User: How does a binder grip a largely helical surface where greasy side chains lie among charged and polar ones? The target is a bacterial protein, the cytotoxic translational repressor of a toxin-antitoxin stability system.

Target: MKVQTTGPFDKDYQSLPETVQAQAEKQLTTLLENPHHPSLRIKKIKGHPYVWEGRITKSYRFTFQIVGEVYLLRRIGTHDILKTP

Starting nanobody: QVQLQESGGGLVQPGGSLTLSCAASGYTSSIYIMGWFRQAPGKENEGVAAITTLLGYTTYADSVKGRFTISRDNAKDTVYLRMNSLKPEDTAIYYCASIDPDSEDLGEYDYWGQGTQVTVSS

Computed backbone of the complex, before any changes:
Amino acid sequence: MKVQTTGPFDKDYQSLPETVQAQAEKQLTTLLENPHHPSLRIKKIKGHPYVWEGRITKSYRFTFQIVGEVYLLRRIGTHDILKTP
Amino acid sequence: QVQLQESGGGLVQPGGSLTLSCAASGYTSSIYIMGWFRQAPGKENEGVAAITTLLGYTTYADSVKGRFTISRDNAKDTVYLRMNSLKPEDTAIYYCASIDPDSEDLGEYDYWGQGTQVTVSS
């Protein structure tokens, strides 16, 4: 599996504090190594078929699609991103 | 414990180029962001460039944009700072640093190298 970013994800990511960026890099590395790791808390998003939610920290989430062997990263931020995943 | 070691500093003429390297070793955890900082005599430490290790996002200080390039070799725990079009005001000790993702200090770099001197003089 590989990761690929999107325009919205790029903008979201660049607005994060550097500590949250480091935490995101750690969790995305975990997603690539073990997608079932309990810290990721992967789940589907209601009302958005094919979009998944994962956990960065207590307050920060990311969203993605699985396209072939690629995690297509869509959003990252506080839980407000779940309104527009 | 993470150990960071800079190399590649030296004396160069204005308009010249240097490439700095930072090798990371001895981790107790993975390194996820690496940055370069510099301190000129009598001045505060300032951020120069940073790179994220998985996604490869880069940031630069305005004073170095278009002249400096940060990069990373994913097969090695090494980060590079390619410095072109060097000016006397780039003279400083350059430090490599990284963030502990579990740090509670927002925006603080937790691990620091010893520094390497860059001198730009005619």
């Amino acid at each position: 599996m590989k990761v690929q970013t999107t325009g919205p994800f790029d903008k979201d990511y660049q607005s994060l504090p550097e500590t949250v960026q480091a935490q995101a890099e750690k969790q995305l590395t975990t997603l690539l190594e073990n997608p079932h790791h309990p810290s990721l808390r992967i789940k589907k998003i209601k009302g958005h078929p094919y979009v998944w939610e994962g956990r960065i920290t207590k307050s920060y989430r990311f969203t993605f699609q699985i396209v072939g062997e690629v995690y297509l990263l869509r959003r990252i931020g506080t839980h407000d991103i779940l309104k527009t995943p | 414990q993470v150990q960071l070691q800079e190399s590649g500093g030296g004396l160069v003429q204005p308009g010249g180029s240097l490439t700095l390297s930072c090798a990371a070793s001895g981790y107790t955890s993975s390194i996820y962001i690496m940055g370069w900082f510099r301190q000129a005599p009598g001045k505060e430490n300032e951020g120069v460039a940073a790179i994220t290790t998985l996604l490869g996002y880069t940031t630069y200080a305005d004073s170095v944009k278009g002249r400096f390039t940060i990069s990373r070799d994913n097969a090695k725990d090494t980060v590079y700072l390619r410095m072109n079009s060097l000016k006397p005001e780039d003279t400083a000790i350059y430090y490599c640093a990284s963030i502990d993702p579990d740090s509670e200090d927002l925006g603080e770099y937790d691990y620091w190298g010893q520094g390497t001197q860059v001198t730009v003089s005619s």

Reply: It has to cover the greasy parts while giving any buried polar groups a partner. Every structure and outcome here reflects a computed view of the interface, not a lab measurement. Numbering is sequential along each chain, not by an antibody scheme.

Initially, the binder's CDR1 loop rests against target Ala22 and its neighbours. CDR2 reaches target Phe9, Tyr13, Glu25 and Leu28, and CDR3 spans target Pro17 to Lys26. Each round is compared with the working design, the best so far, and only substitutions that improve it carry forward.

User: Say we put Thr52Arg/Leu54Lys into the binder. Gain, loss, or no real change in binding?

Reply: A large predicted loss. In CDR2, Thr52 touches target Tyr13 and Glu25, while Leu54 nestles against target Leu28 and Leu32. The variant has no reliable pose. A charge may suit that leucine patch poorly, but neither substitution is isolated.

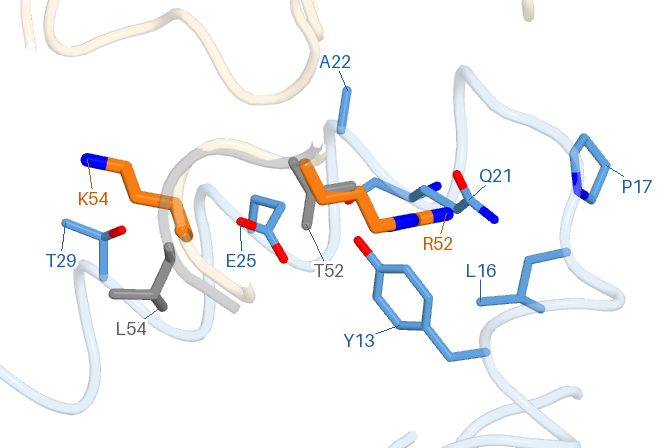
Thr52Arg/Leu54Lys is overlaid on the earlier pose, with old side chains gray, new ones orange, and target residues, including Tyr13 and Glu25, blue. In every panel, a dashed line is a polar contact in that particular model; the description keeps to bonds found in a majority of the models.

User: What's the likely effect of Tyr32Ile/Gly107Asn?

Reply: Likely a loss in binding. Tyr32 in CDR1 lies across target Ala22, Glu25 and Lys26, and the backbone of Gly107 in CDR3 hydrogen-bonds to target Thr19. The variant's placement is uncertain, so its contacts offer no explanation.

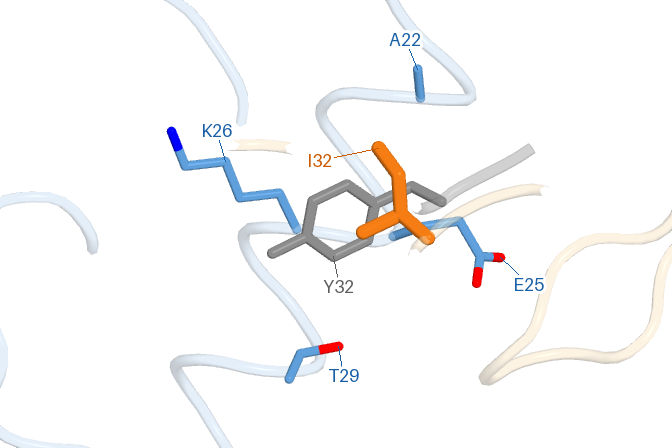
Tyr32Ile is shown with target Ala22, Glu25 and Lys26.

User: If Thr52Lys went in, would the complex be more or less stable?

Reply: Less stable, as modelled. Lysine keeps threonine's contact with target Glu25 but loses target Tyr13, and binder Tyr32, Ile33 and Leu55 also shed contacts. In this setting, the longer chain may unsettle its neighbours.

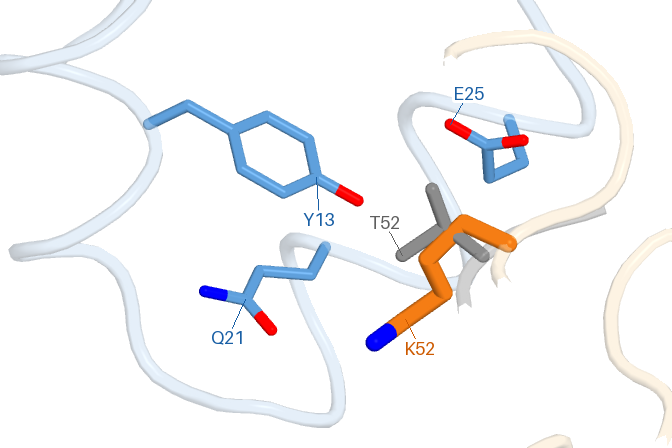
Thr52Lys is shown with target Tyr13, Gln21 and Glu25.

User: Suppose we make Ile33Phe/Tyr109Asp. Gain, loss, or no real change?

Reply: A predicted loss. Ile33 in CDR1 touches target Gln21 and Ala22, and Tyr109 in CDR3 leans on and hydrogen-bonds to target Glu18. Aspartate could repel that glutamate, though no dependable pose confirms this.

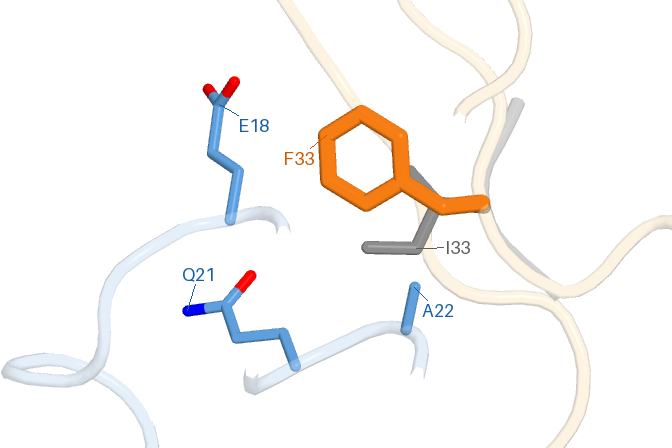
Ile33Phe is shown with target Glu18, Gln21 and Ala22.

User: What's the likely effect of Ser29Leu/Ile33Lys?

Reply: Likely a gain in binding, and this becomes the working design. Lys33 replaces isoleucine's packing with a salt bridge to target Glu18 and a hydrogen bond to target Gln21. Binder position 29, also in CDR1, has no lasting contact before or after. Charge pairing is a plausible cause, although the substitutions arrive together.

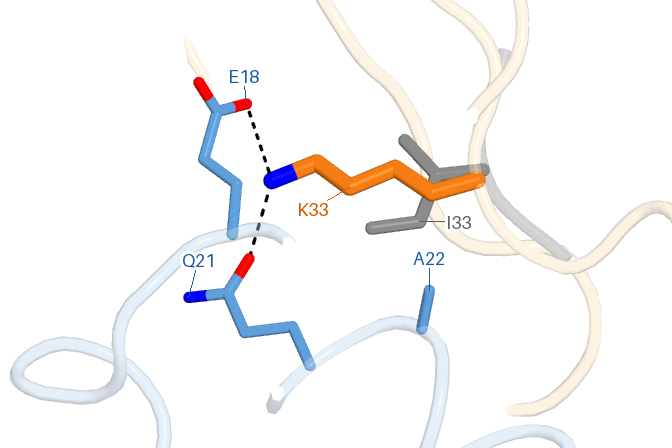
Ile33Lys is shown with target Glu18, Gln21 and Ala22.

User: With Tyr57Phe/Ile99Lys, is the complex more or less stable?

Reply: Much less stable, by prediction. Phe57 in CDR2 still covers target Asp10 and Tyr13 but lacks the hydroxyl that bonds to Asp10. In CDR3, Lys99 trades packing against target Glu18, Thr19 and Ala22 for a salt bridge to Glu18. Another charge pair apparently cannot cover the losses.

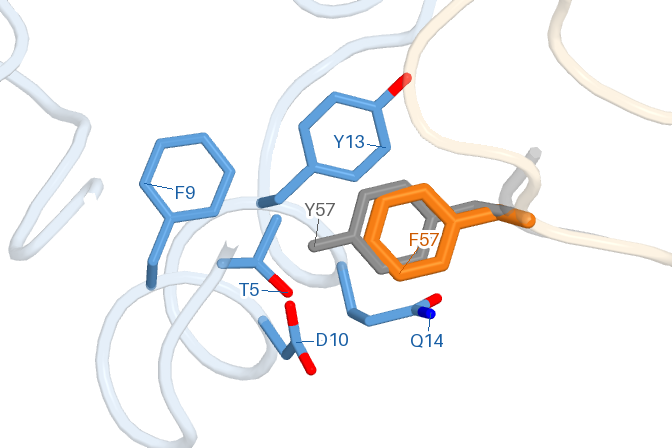
Tyr57Phe is shown with target Phe9, Asp10 and Tyr13.

User: Say we introduce Asp102Trp/Tyr109Lys. Gain, loss, or neither?

Reply: A large predicted loss. Asp102 in CDR3 forms a salt bridge with target Lys26, whereas tryptophan rests on target Thr19. Lys109 loses tyrosine's hold on target Glu18 despite its complementary charge. Either loss could matter.

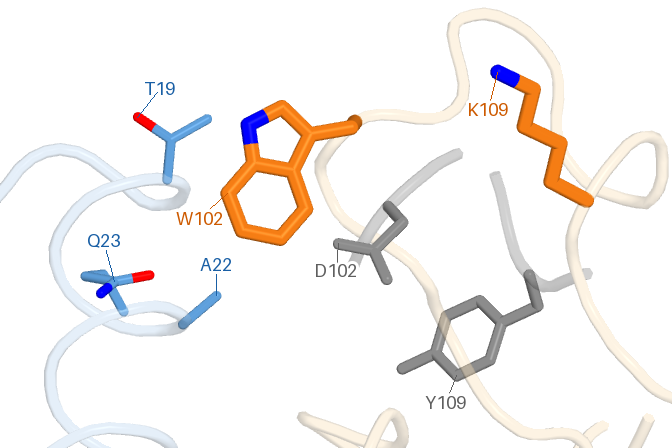
Asp102Trp/Tyr109Lys is shown near target Thr19, Ala22 and Gln23, with the old binder overlaid on the new pose.

User: What's the likely effect of Gly107Phe/Tyr109Asn?

Reply: Likely a large loss in binding. Both replaced residues make hydrogen bonds, to target Thr19 and Glu18 respectively. This stretch of CDR3 may lose its footing, but the variant cannot be placed with confidence.

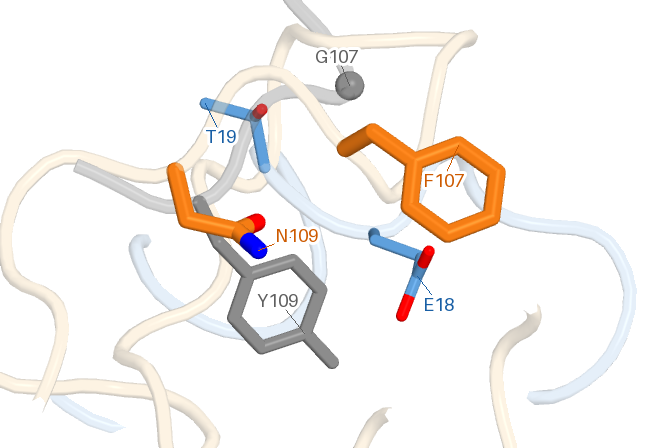
Gly107Phe/Tyr109Asn is overlaid on the earlier pose beside target Glu18 and Thr19.

User: Would Pro101Ala make the complex more or less stable?

Reply: Less stable, as computed. Pro101 in CDR3 fits against target Ala22, Gln23 and Lys26, with a backbone hydrogen bond to Gln23. Alanine keeps only the Ala22 contact. The ring probably supplies both surface and loop stiffness.

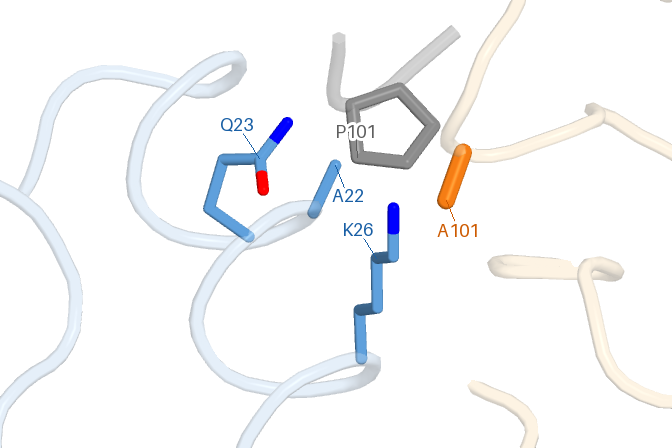
Pro101Ala is shown with target Ala22, Gln23 and Lys26.

User: Suppose we make Lys33Met/Gly107Tyr. Gain, loss, or no real change?

Reply: No real change is predicted, so the working design stays. Met33 touches target Glu18 and Gln21 without lysine's polar bonds. Tyr107 gives up the bond to target Thr19 and lies against target Pro17 and Glu18, while binder Leu106 gains backbone hydrogen bonds to Glu18 and Thr19. These effects may cancel.

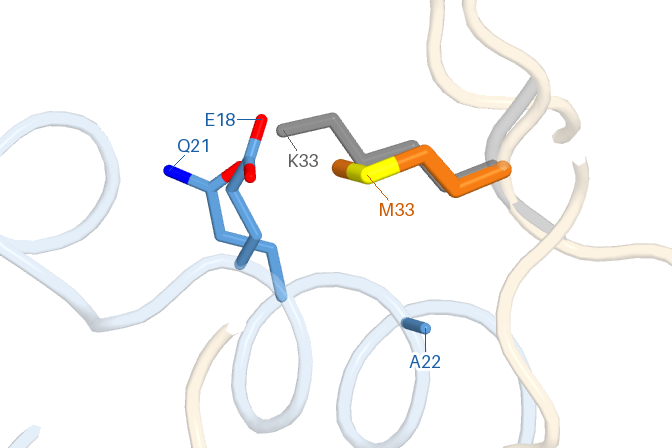
Lys33Met is shown with target Glu18, Gln21 and Ala22.

User: What's the likely effect of Tyr57Glu?

Reply: Likely a large loss in binding. The ring covering target Asp10 and Tyr13 gives way to an acid. Lost packing and repulsion from Asp10 are reasonable guesses, as the new pose is unreliable.

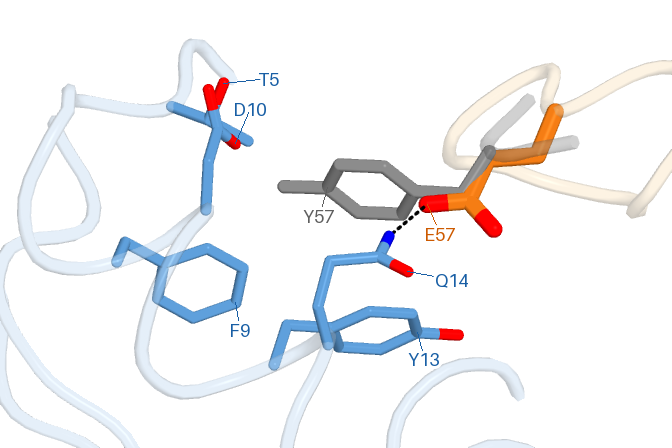
Tyr57Glu is shown with target Phe9, Asp10 and Tyr13.

User: With Leu54Arg/Pro101Val, is the complex more or less stable?

Reply: Much less stable, as modelled. Arg54 gains a hydrogen bond to target Thr29 but leaves target Leu32. Val101 keeps the backbone bond to target Gln23 but stops packing against it. Poorer nonpolar fit at either position could be responsible.

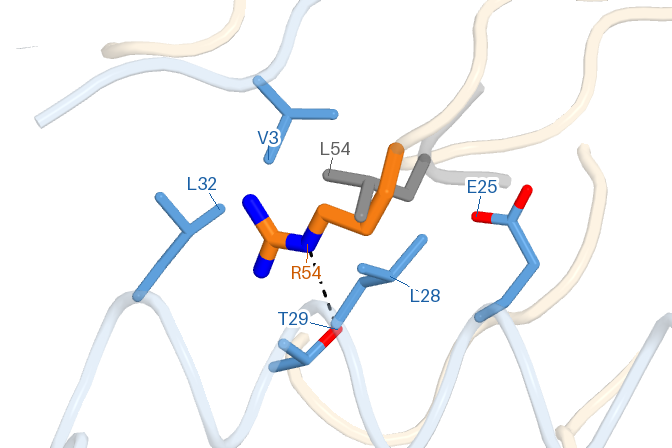
Leu54Arg is shown with target Leu28, Thr29 and Leu32.

User: Say we introduce Tyr109Arg. Gain, loss, or neither?

Reply: A large predicted loss. Arginine could in principle pair with target Glu18, yet no convincing pose emerges. This lone substitution suggests that tyrosine's ring and hydroxyl offer something charge cannot replace.

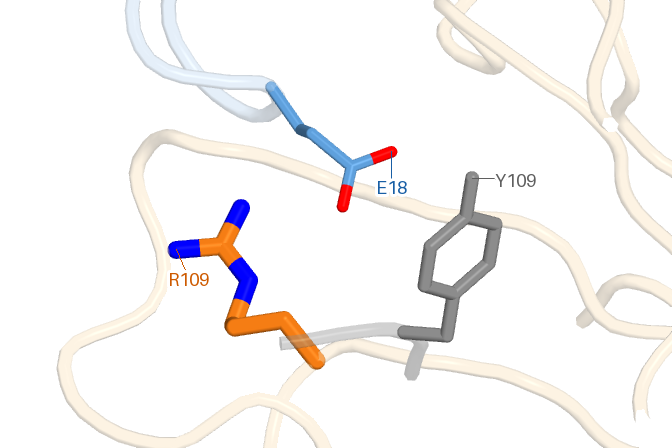
Tyr109Arg is overlaid on the earlier pose beside target Glu18.

User: What's the likely effect of Gly107Leu?

Reply: Likely a loss in binding. The backbone bond to target Thr19 disappears, and leucine only grazes target Glu18. Bulk alone seems an incomplete explanation, since tyrosine is tolerated here alongside Lys33Met, where new backbone bonds may compensate.

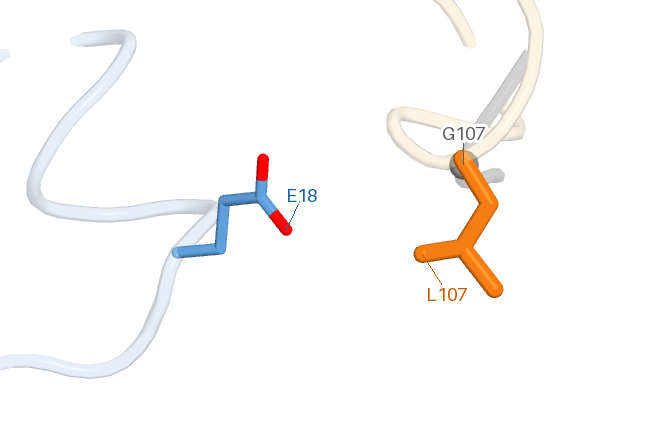
Gly107Leu is shown near target Glu18, with the old binder overlaid on the new pose.

User: If Thr52Lys/Thr53Arg went in, would the complex be more or less stable?

Reply: More stable, by prediction, and both join the working design. Lys52 exchanges threonine's packing for hydrogen bonds to target Tyr13 and Gln21. Its neighbour Arg53 swaps a backbone bond to target Glu25 for a hydrogen bond to target Thr29, and binder Leu29 now reaches target Thr29 and Glu33. Since Thr52Lys alone sets back the starting design, its effect seems to depend on Arg53, the CDR1 substitutions, or both.

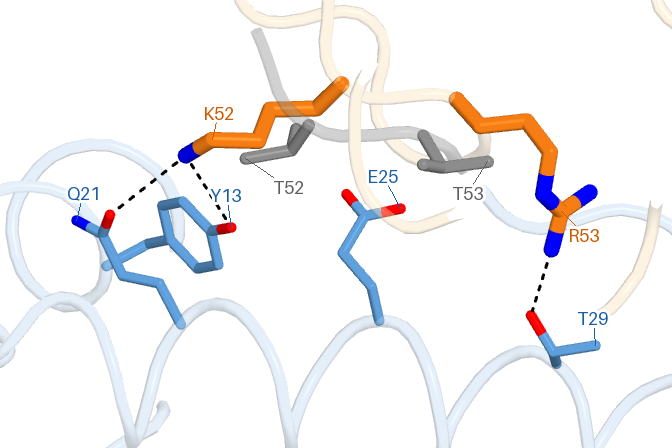
Thr52Lys/Thr53Arg is shown with target Tyr13, Gln21, Glu25 and Thr29.

User: Suppose we make Asp105Arg. Gain, loss, or no real change?

Reply: A predicted gain, so it carries forward. Neither residue at this CDR3 position steadily touches the target, and binder Asp102 loses its packing against target Lys26 while keeping the salt bridge. The contacts don't explain the improvement.

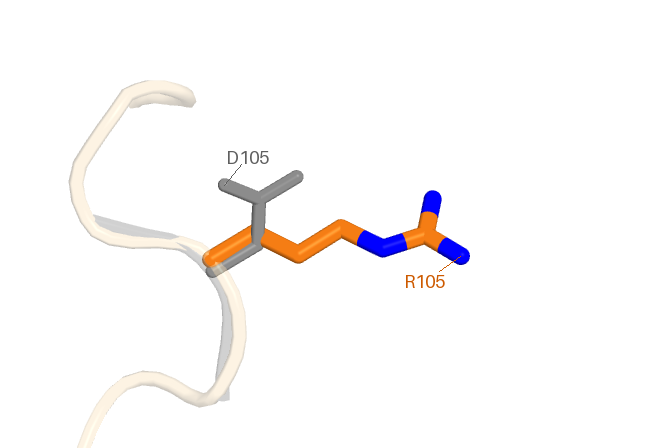
Asp105Arg is shown with no target residue close enough to draw.

User: What's the likely effect of Lys33Glu?

Reply: Likely a large loss in binding. The salt bridge to target Glu18 vanishes, and glutamate finds no steady partner. Binder Lys52 and Arg53 also lose their hydrogen bonds, suggesting that repulsion here disturbs CDR2 too.

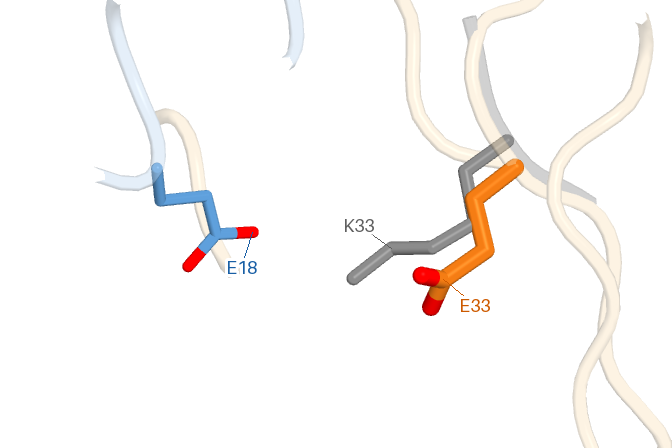
Lys33Glu is shown with target Glu18.

User: Which design comes out best overall?

Reply: The one carrying Ser29Leu/Ile33Lys/Thr52Lys/Thr53Arg/Asp105Arg. It is predicted to bind far better than the start, with a confidently modelled interface.

Final nanobody: QVQLQESGGGLVQPGGSLTLSCAASGYTLSIYKMGWFRQAPGKENEGVAAIKRLLGYTTYADSVKGRFTISRDNAKDTVYLRMNSLKPEDTAIYYCASIDPDSERLGEYDYWGQGTQVTVSS

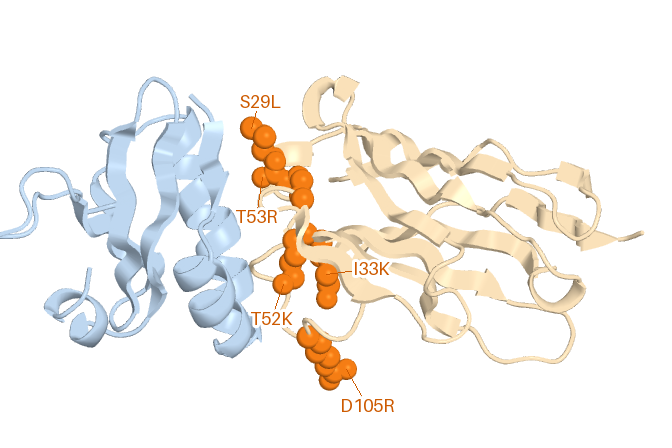
The whole final complex is shown with the target pale blue, the binder pale orange and the substituted side chains as orange spheres.

User: What does this target want from a binder?

Reply: The predictions favor a nonpolar patch surrounded by well-placed polar partners. Binder Leu54 and Leu55 cover target Val3, Phe9, Tyr13, Leu28 and Leu32, their backbones bonding to target Glu25. Binder Tyr57 offers a ring and hydroxyl to target Asp10, while binder Lys33 and Tyr32 engage target Glu18. Long hydrogen-bond donors at binder 52 and 53 are favored together.

In CDR3, the predictions favor proline at 101, an acid at 102 facing target Lys26, and glycine at 107 unless other contacts compensate. They also favor binder Arg105 and Tyr109, though these, like Gly107, lack steady target contacts in the final model.

They argue against acids at binder 33 or 57, against replacing Tyr109 and, from paired substitutions only, against positive charge at binder 54. A complementary charge is no guarantee of better predicted binding when it costs existing packing.